# Tuning a nanobody against general transcription factor 3C polypeptide 3

Our target is general transcription factor 3C polypeptide 3 from Arachnida, possibly just one domain of it: MDQNEEYGEYMCILKEHPNDPFAIFCVGITFIHMACQKFATKRHFLTIQGFEFLVRYSKMKGENQETFYNIGRALHQLGIKDAAIHYYKKALFSSPLITGPERDIFDLRREIAYNLCLIYQASGAMDLVYMYSRKYIVV

Our starting binder is this nanobody: QVQLQESGGGLVQPGGSLRLSCAASGSLSSFLIMGWYRQAPGKQRELVAAIYSDGSTEYADSVKGRFTISRDNAKNTVYLQMNSLKPEDTAVYYCTALVGERLLMYWGQGTQVTVSS

The site is mostly helical. Just after Lys42, the target presents His44, Phe45, Thr47, Ile48 and Phe51, a largely nonpolar surface bordered by Glu52, with Ile80, Asp82 and His86 nearby. The nanobody meets it with framework residues as well as its CDR loops. We number each chain sequentially, without an antibody numbering scheme.

Every structure and effect here is a prediction, and none comes from a binding measurement. Each trial adds mutations to the best design so far, which we call the reference.

## 1. p.Glu58Met

Let's begin in the binder's CDR2 with p.Glu58Met. Glu58 lies against the target's Lys42, His44 and Phe45, and it hydrogen bonds to the backbone of Arg43, His44 and Phe45.

The mutation is predicted to diminish binding sharply, so we keep the starting design. The variant has no reliable pose to inspect, but the chemistry suggests a reason. Backbone NH groups at the start of a helix lack partners, and a carboxylate can cap them. Methionine offers similar reach without that ability.

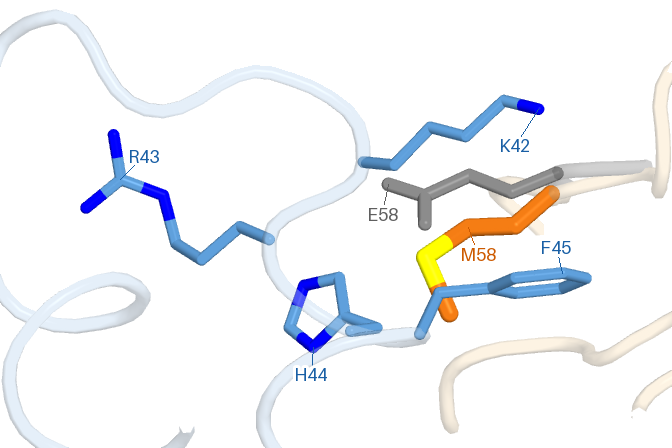
Here p.Glu58Met is laid onto the earlier pose beside target Lys42, Arg43, His44 and Phe45, with the old side chain gray, the new one orange and target residues blue. Throughout, dashed lines are the polar contacts of just the one model drawn; the text follows the consensus of the predictions, so the two can differ.

## 2. p.Tyr52Ser

Staying in CDR2, p.Tyr52Ser removes an aromatic ring that rests on the target's His44.

The calculation favors this change, and it becomes our reference. Ser52 still touches His44. Elsewhere, binder Tyr37 gains a hydrogen bond to target Glu52, and the backbone of binder Leu103 gains one to target Tyr87, while binder Leu98 lets go of Thr47 and Ile48. Perhaps the smaller side chain lets the whole nanobody settle more comfortably.

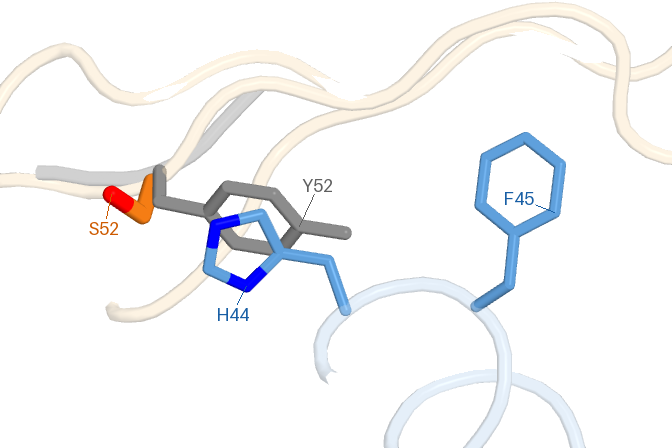
We see p.Tyr52Ser beside target His44 and Phe45.

## 3. p.Glu101Gln and p.Leu103His

Now we move to CDR3, with p.Glu101Gln and p.Leu103His together. Glu101 only grazes the target's Asp82, Ala83 and His86. Leu103 sits against Phe51, Leu75, Ala83 and Tyr87, with that backbone bond to Tyr87.

Together they are predicted to boost binding, and we carry both forward. Yet Gln101 only brushes His86 and Tyr87, and His103 hardly reaches Tyr87. Binder Leu104 takes up Phe51 and Val55, and binder Leu32 reaches Ile80. Removing a negative charge near Asp82 may help, as may the rearranged loop, but we cannot separate the two mutations.

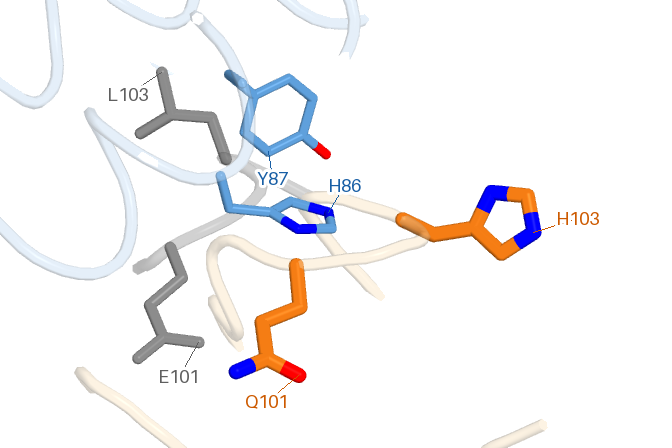
With the old binder laid onto the new pose, p.Leu103His and p.Glu101Gln appear near target His86 and Tyr87.

## 4. p.Ile33Met

In CDR1, p.Ile33Met replaces a branched side chain that contacts the target's His44, Thr47 and Ile48.

Predicted binding is essentially unchanged, and the reference stays. Met33 covers the same residues, and binder Ala60 picks up Phe45. Either hydrophobic shape seems to suit this patch.

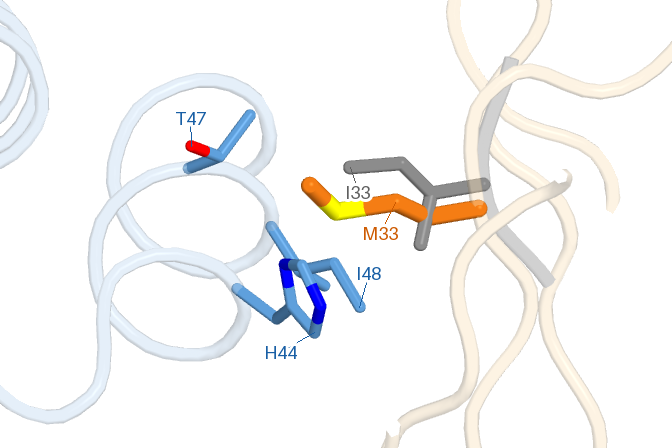
This view shows p.Ile33Met against target His44, Thr47 and Ile48.

## 5. p.Ile33Met and p.Leu104Pro

Here p.Ile33Met returns, paired with p.Leu104Pro in CDR3. Ile33 touches His44, Thr47 and Ile48, while Leu104 lies on the target's Phe51, Val55, Ile71 and Tyr87.

This pair is favored by the calculation and gives us a new reference. Met33 preserves the old contacts, Pro104 keeps all but Phe51, and binder Leu98 regains Ile48. Since methionine alone made little difference, proline probably supplies the gain, on its own or in concert with Met33. Its ring may steady the loop in a useful shape.

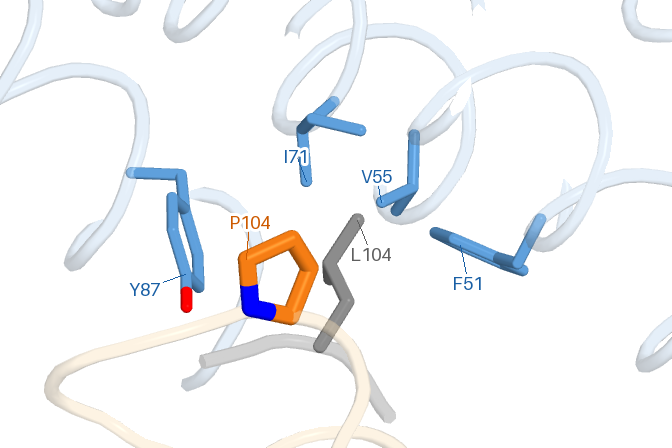
Here p.Leu104Pro faces target Phe51, Val55, Ile71 and Tyr87.

## 6. p.Met105Pro

What about proline one position along? The mutation p.Met105Pro replaces a CDR3 side chain that spans the target's Phe51 and Glu52.

The calculation strongly disfavors it, and we retain Met105. Pro105 touches Phe51 but no longer Glu52. Farther away, binder Tyr59 loses its backbone hydrogen bond to target Lys42, and binder Asp61 loses its salt bridge to that lysine. Proline is shorter and constrains the backbone, so it may both cover less surface and shift the binder's seating.

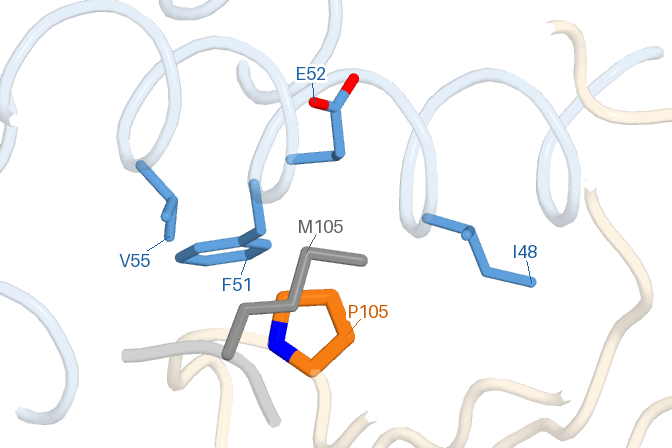
We see p.Met105Pro near target Ile48, Phe51, Glu52 and Val55.

## 7. p.Glu58Tyr

Back in CDR2, p.Glu58Tyr replaces the glutamate that nestles against target residues Lys42 through Phe45 and bonds to the backbone of Arg43, His44 and Phe45.

This is predicted to diminish binding severely, and Glu58 stays. No dependable pose emerges. Tyrosine can hydrogen bond, but a neutral hydroxyl on a bulky ring is probably a poor substitute for a carboxylate cap. That reading fits the methionine result too.

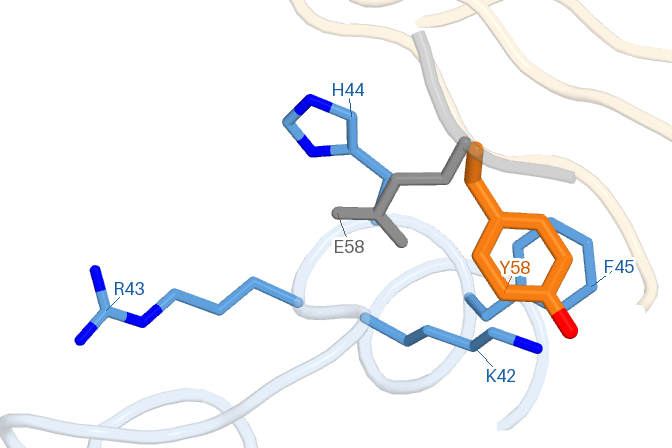
Laid onto the earlier pose, p.Glu58Tyr appears beside target Lys42, Arg43, His44 and Phe45.

## 8. p.Met33Ser, p.Leu98Asp and p.Gln101Trp

This trial combines p.Met33Ser in CDR1 with p.Leu98Asp and p.Gln101Trp in CDR3. Met33 covers the target's His44, Thr47 and Ile48, and Leu98 contacts Ile48 and Phe51. In the current model, Gln101 makes backbone hydrogen bonds with His86, Tyr87 and Lys90.

The combination is heavily disfavored by the calculation, so we set it aside. The model cannot place it with confidence. Plausibly, serine strips cover from Ile48 while aspartate pushes a charge against a greasy surface. Tryptophan's bulk could also contribute.

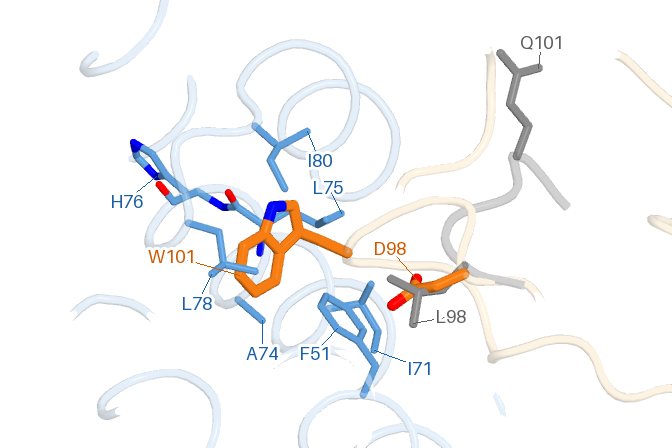
Laid onto the earlier pose, p.Gln101Trp and p.Leu98Asp appear with target residues including Phe51, Ile71, Leu75 and Ile80.

## 9. p.Leu98Ile

With p.Leu98Ile, we change only the branching of the CDR3 side chain that meets the target's Ile48 and Phe51.

The calculation sees no real difference, and we keep leucine. Ile98 holds those contacts and adds Thr47. Hydrophobic character may matter more here than exact shape, and you can see that an added contact need not mean a gain.

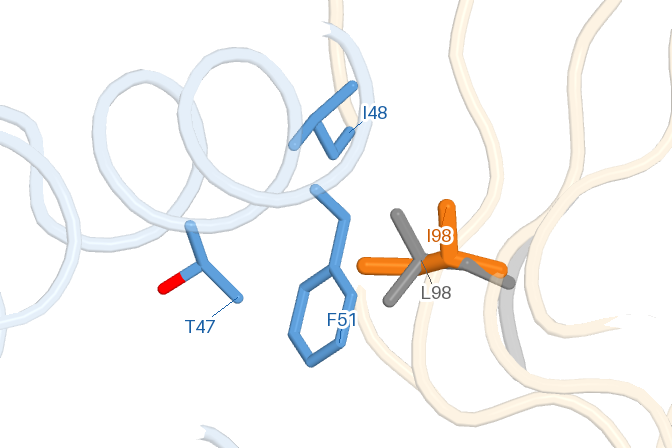
This view shows p.Leu98Ile against target Thr47, Ile48 and Phe51.

## 10. p.Leu32Tyr, p.Ala50Tyr and p.Pro104Leu

Next come p.Leu32Tyr in CDR1, p.Ala50Tyr in CDR2 and p.Pro104Leu in CDR3. Leu32 touches the target's Ile80, Ala50 sits against Phe45, and Pro104 contacts Val55, Ile71 and Tyr87.

These mutations are predicted to diminish binding greatly, and none is kept. We have no trustworthy pose. Earlier references accommodated Leu104, so suspicion falls on the tyrosines. A ring at position 50 could crowd Phe45, although this trial cannot establish that.

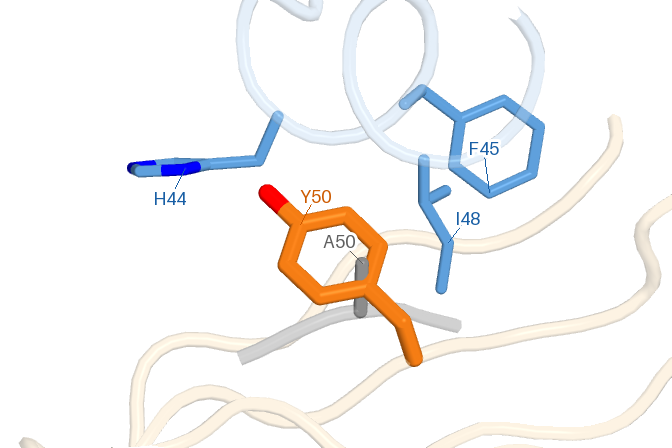
Here p.Ala50Tyr is drawn with target His44, Phe45 and Ile48.

## 11. p.Gly35Pro

At the end of CDR1, p.Gly35Pro replaces a glycine that scarcely touches the target's Ile48.

Predicted binding holds about level, so the reference stands. Pro35 now packs against Ile48, binder Tyr37 hydrogen bonds to target Glu52, and binder His103 bonds to Glu63. Meanwhile, binder Ala60 leaves Phe45 and Pro104 leaves Tyr87. The gains and losses may simply cancel.

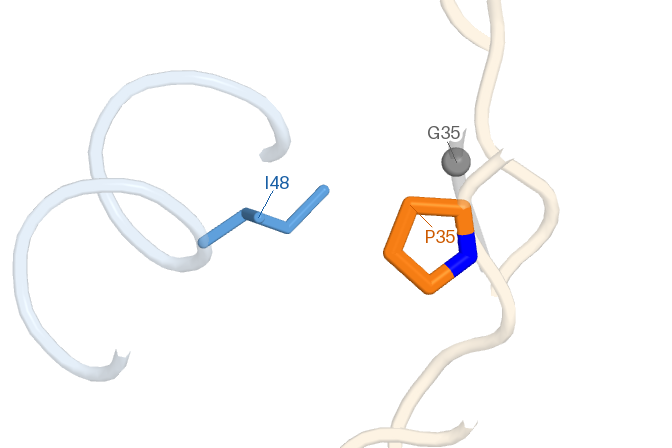
We see p.Gly35Pro next to target Ile48.

## 12. p.Gly35Thr, p.Ser52Tyr and p.Arg102Lys

We now take p.Gly35Thr, p.Ser52Tyr and p.Arg102Lys, one in each CDR. Gly35 skims the target's Ile48, Ser52 touches His44, and the backbone of Arg102 hydrogen bonds to Lys90.

The calculation disfavors the set by a wide margin, and we leave it behind. Its pose is too uncertain to interpret. Restoring Tyr52 undoes an earlier gain, and a branched, polar threonine may fit poorly beside Ile48, but we cannot assign the loss to any one mutation.

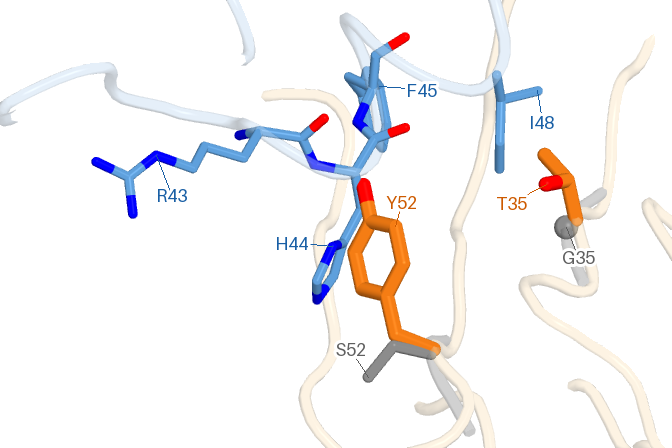
Laid onto the earlier pose, p.Ser52Tyr and p.Gly35Thr appear near target Arg43, His44, Phe45 and Ile48.

## 13. p.Arg102Lys, p.His103Tyr and p.Pro104Ile

Here consecutive CDR3 residues change: p.Arg102Lys, p.His103Tyr and p.Pro104Ile. Arg102 and His103 bond through their backbones to the target's Lys90 and Tyr87, respectively, and Pro104 rests on Val55, Ile71 and Tyr87.

The trio is predicted to boost binding and becomes the reference. The loop now sits differently. Lys102 lies against Asp82 and His86, Tyr103 covers Thr47, Phe51 and Ile80, and Ile104 moves to His86. An aromatic ring should suit that largely nonpolar patch, and a positive charge should suit the neighborhood of Asp82, though the credit belongs to the set.

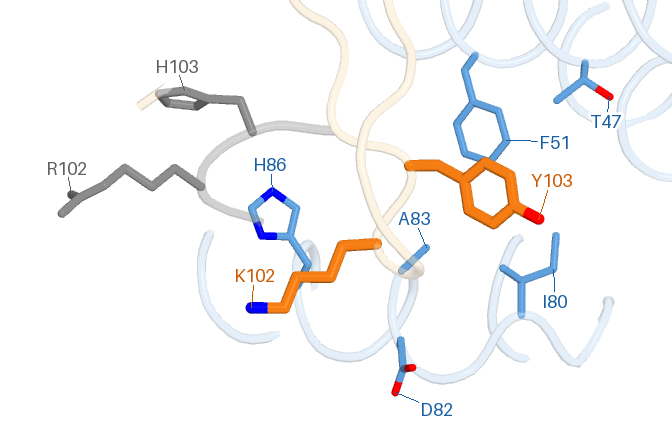
With the old binder laid onto the new pose, p.His103Tyr and p.Arg102Lys appear among target Thr47, Phe51, Ile80, Asp82 and His86.

## 14. p.Met33Ile and p.Lys102Arg

The mutations p.Met33Ile and p.Lys102Arg restore two starting residues. Met33 currently touches the target's Arg43, His44, Thr47 and Ile48, and Lys102 touches Asp82 and His86.

The calculation has no clear preference, so we keep the reference. Ile33 retains everything except Arg43, and Arg102 meets the same partners as lysine. Each swap preserves the basic chemistry, which hints that the preceding gain owes more to positions 103 and 104.

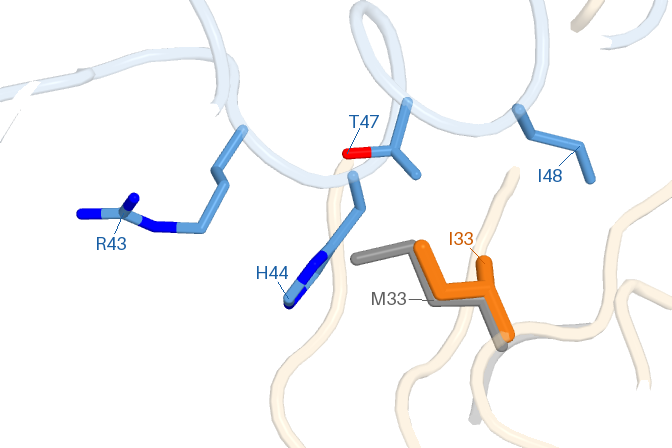
This view shows p.Met33Ile beside target Arg43, His44, Thr47 and Ile48.

## 15. p.Ser56Gln, p.Lys102Gly and p.Ile104Tyr

This trial joins p.Ser56Gln in CDR2 with p.Lys102Gly and p.Ile104Tyr in CDR3. Ser56 hydrogen bonds to the target's His44 through both backbone and side chain. Lys102 contacts Asp82 and His86, and Ile104 also leans on His86.

The calculation disfavors this variant, and the reference is unchanged. Gln56 keeps only the side-chain bond to His44, and Gly102 makes a backbone bond to Lys90. Tyr104 swings over to Val55, Lys59 and Glu63, hydrogen bonding to the glutamate, while binder Leu98 loses Thr47 and Ile48. The new peripheral contacts may not repay what is lost at the center.

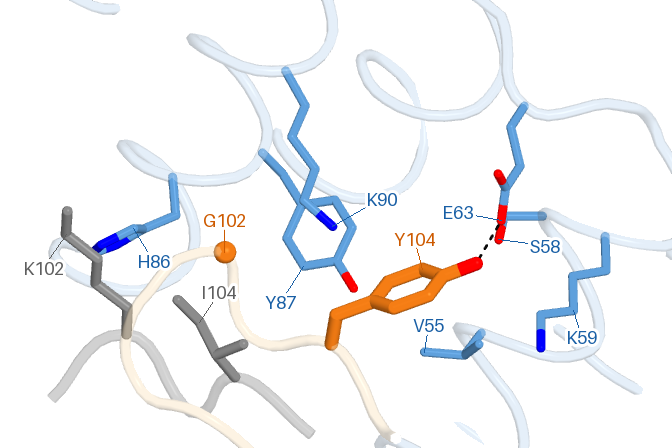
Here p.Ile104Tyr and p.Lys102Gly are drawn with target residues including Val55, Lys59, Glu63, His86 and Lys90.

## What this target wants

The best design comes from trial 13: QVQLQESGGGLVQPGGSLRLSCAASGSLSSFLMMGWYRQAPGKQRELVAAISSDGSTEYADSVKGRFTISRDNAKNTVYLQMNSLKPEDTAVYYCTALVGQKYIMYWGQGTQVTVSS

It carries p.Ile33Met, p.Tyr52Ser, p.Glu101Gln, p.Arg102Lys, p.Leu103Tyr and p.Leu104Ile. The calculation favors it greatly over the start and models its interface with confidence.

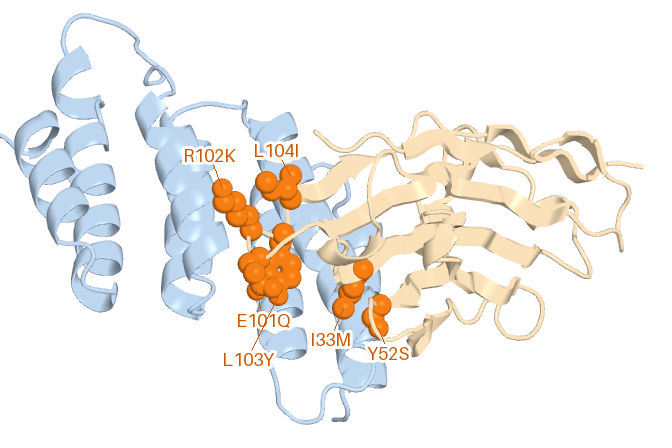
The whole final complex shows the target in pale blue and the binder in pale orange, with side chains that differ from the start as orange spheres.

Above all, the predictions favor glutamate at binder position 58, where it appears to cap the target helix at Arg43 through Phe45. They favor hydrophobic cover around the target's Ile48 and Phe51, with methionine or isoleucine at binder position 33, leucine or isoleucine at 98, and methionine at 105. Beside target His44, serine at 52 is preferred to tyrosine.

In CDR3, the favored combination is neutral Gln101, lysine or arginine at 102 near target Asp82, aromatic Tyr103 and hydrophobic Ile104. The framework also contributes, with binder Leu47 on target Phe45 and Ile48, and a salt bridge from binder Arg45 to target Glu52, though neither position is varied here.

The predictions argue against replacing Glu58 or putting proline at 105. Less certainly, because these changes come only in groups, they warn against polar or charged residues at 33 and 98 and bulky rings at 32 and 50.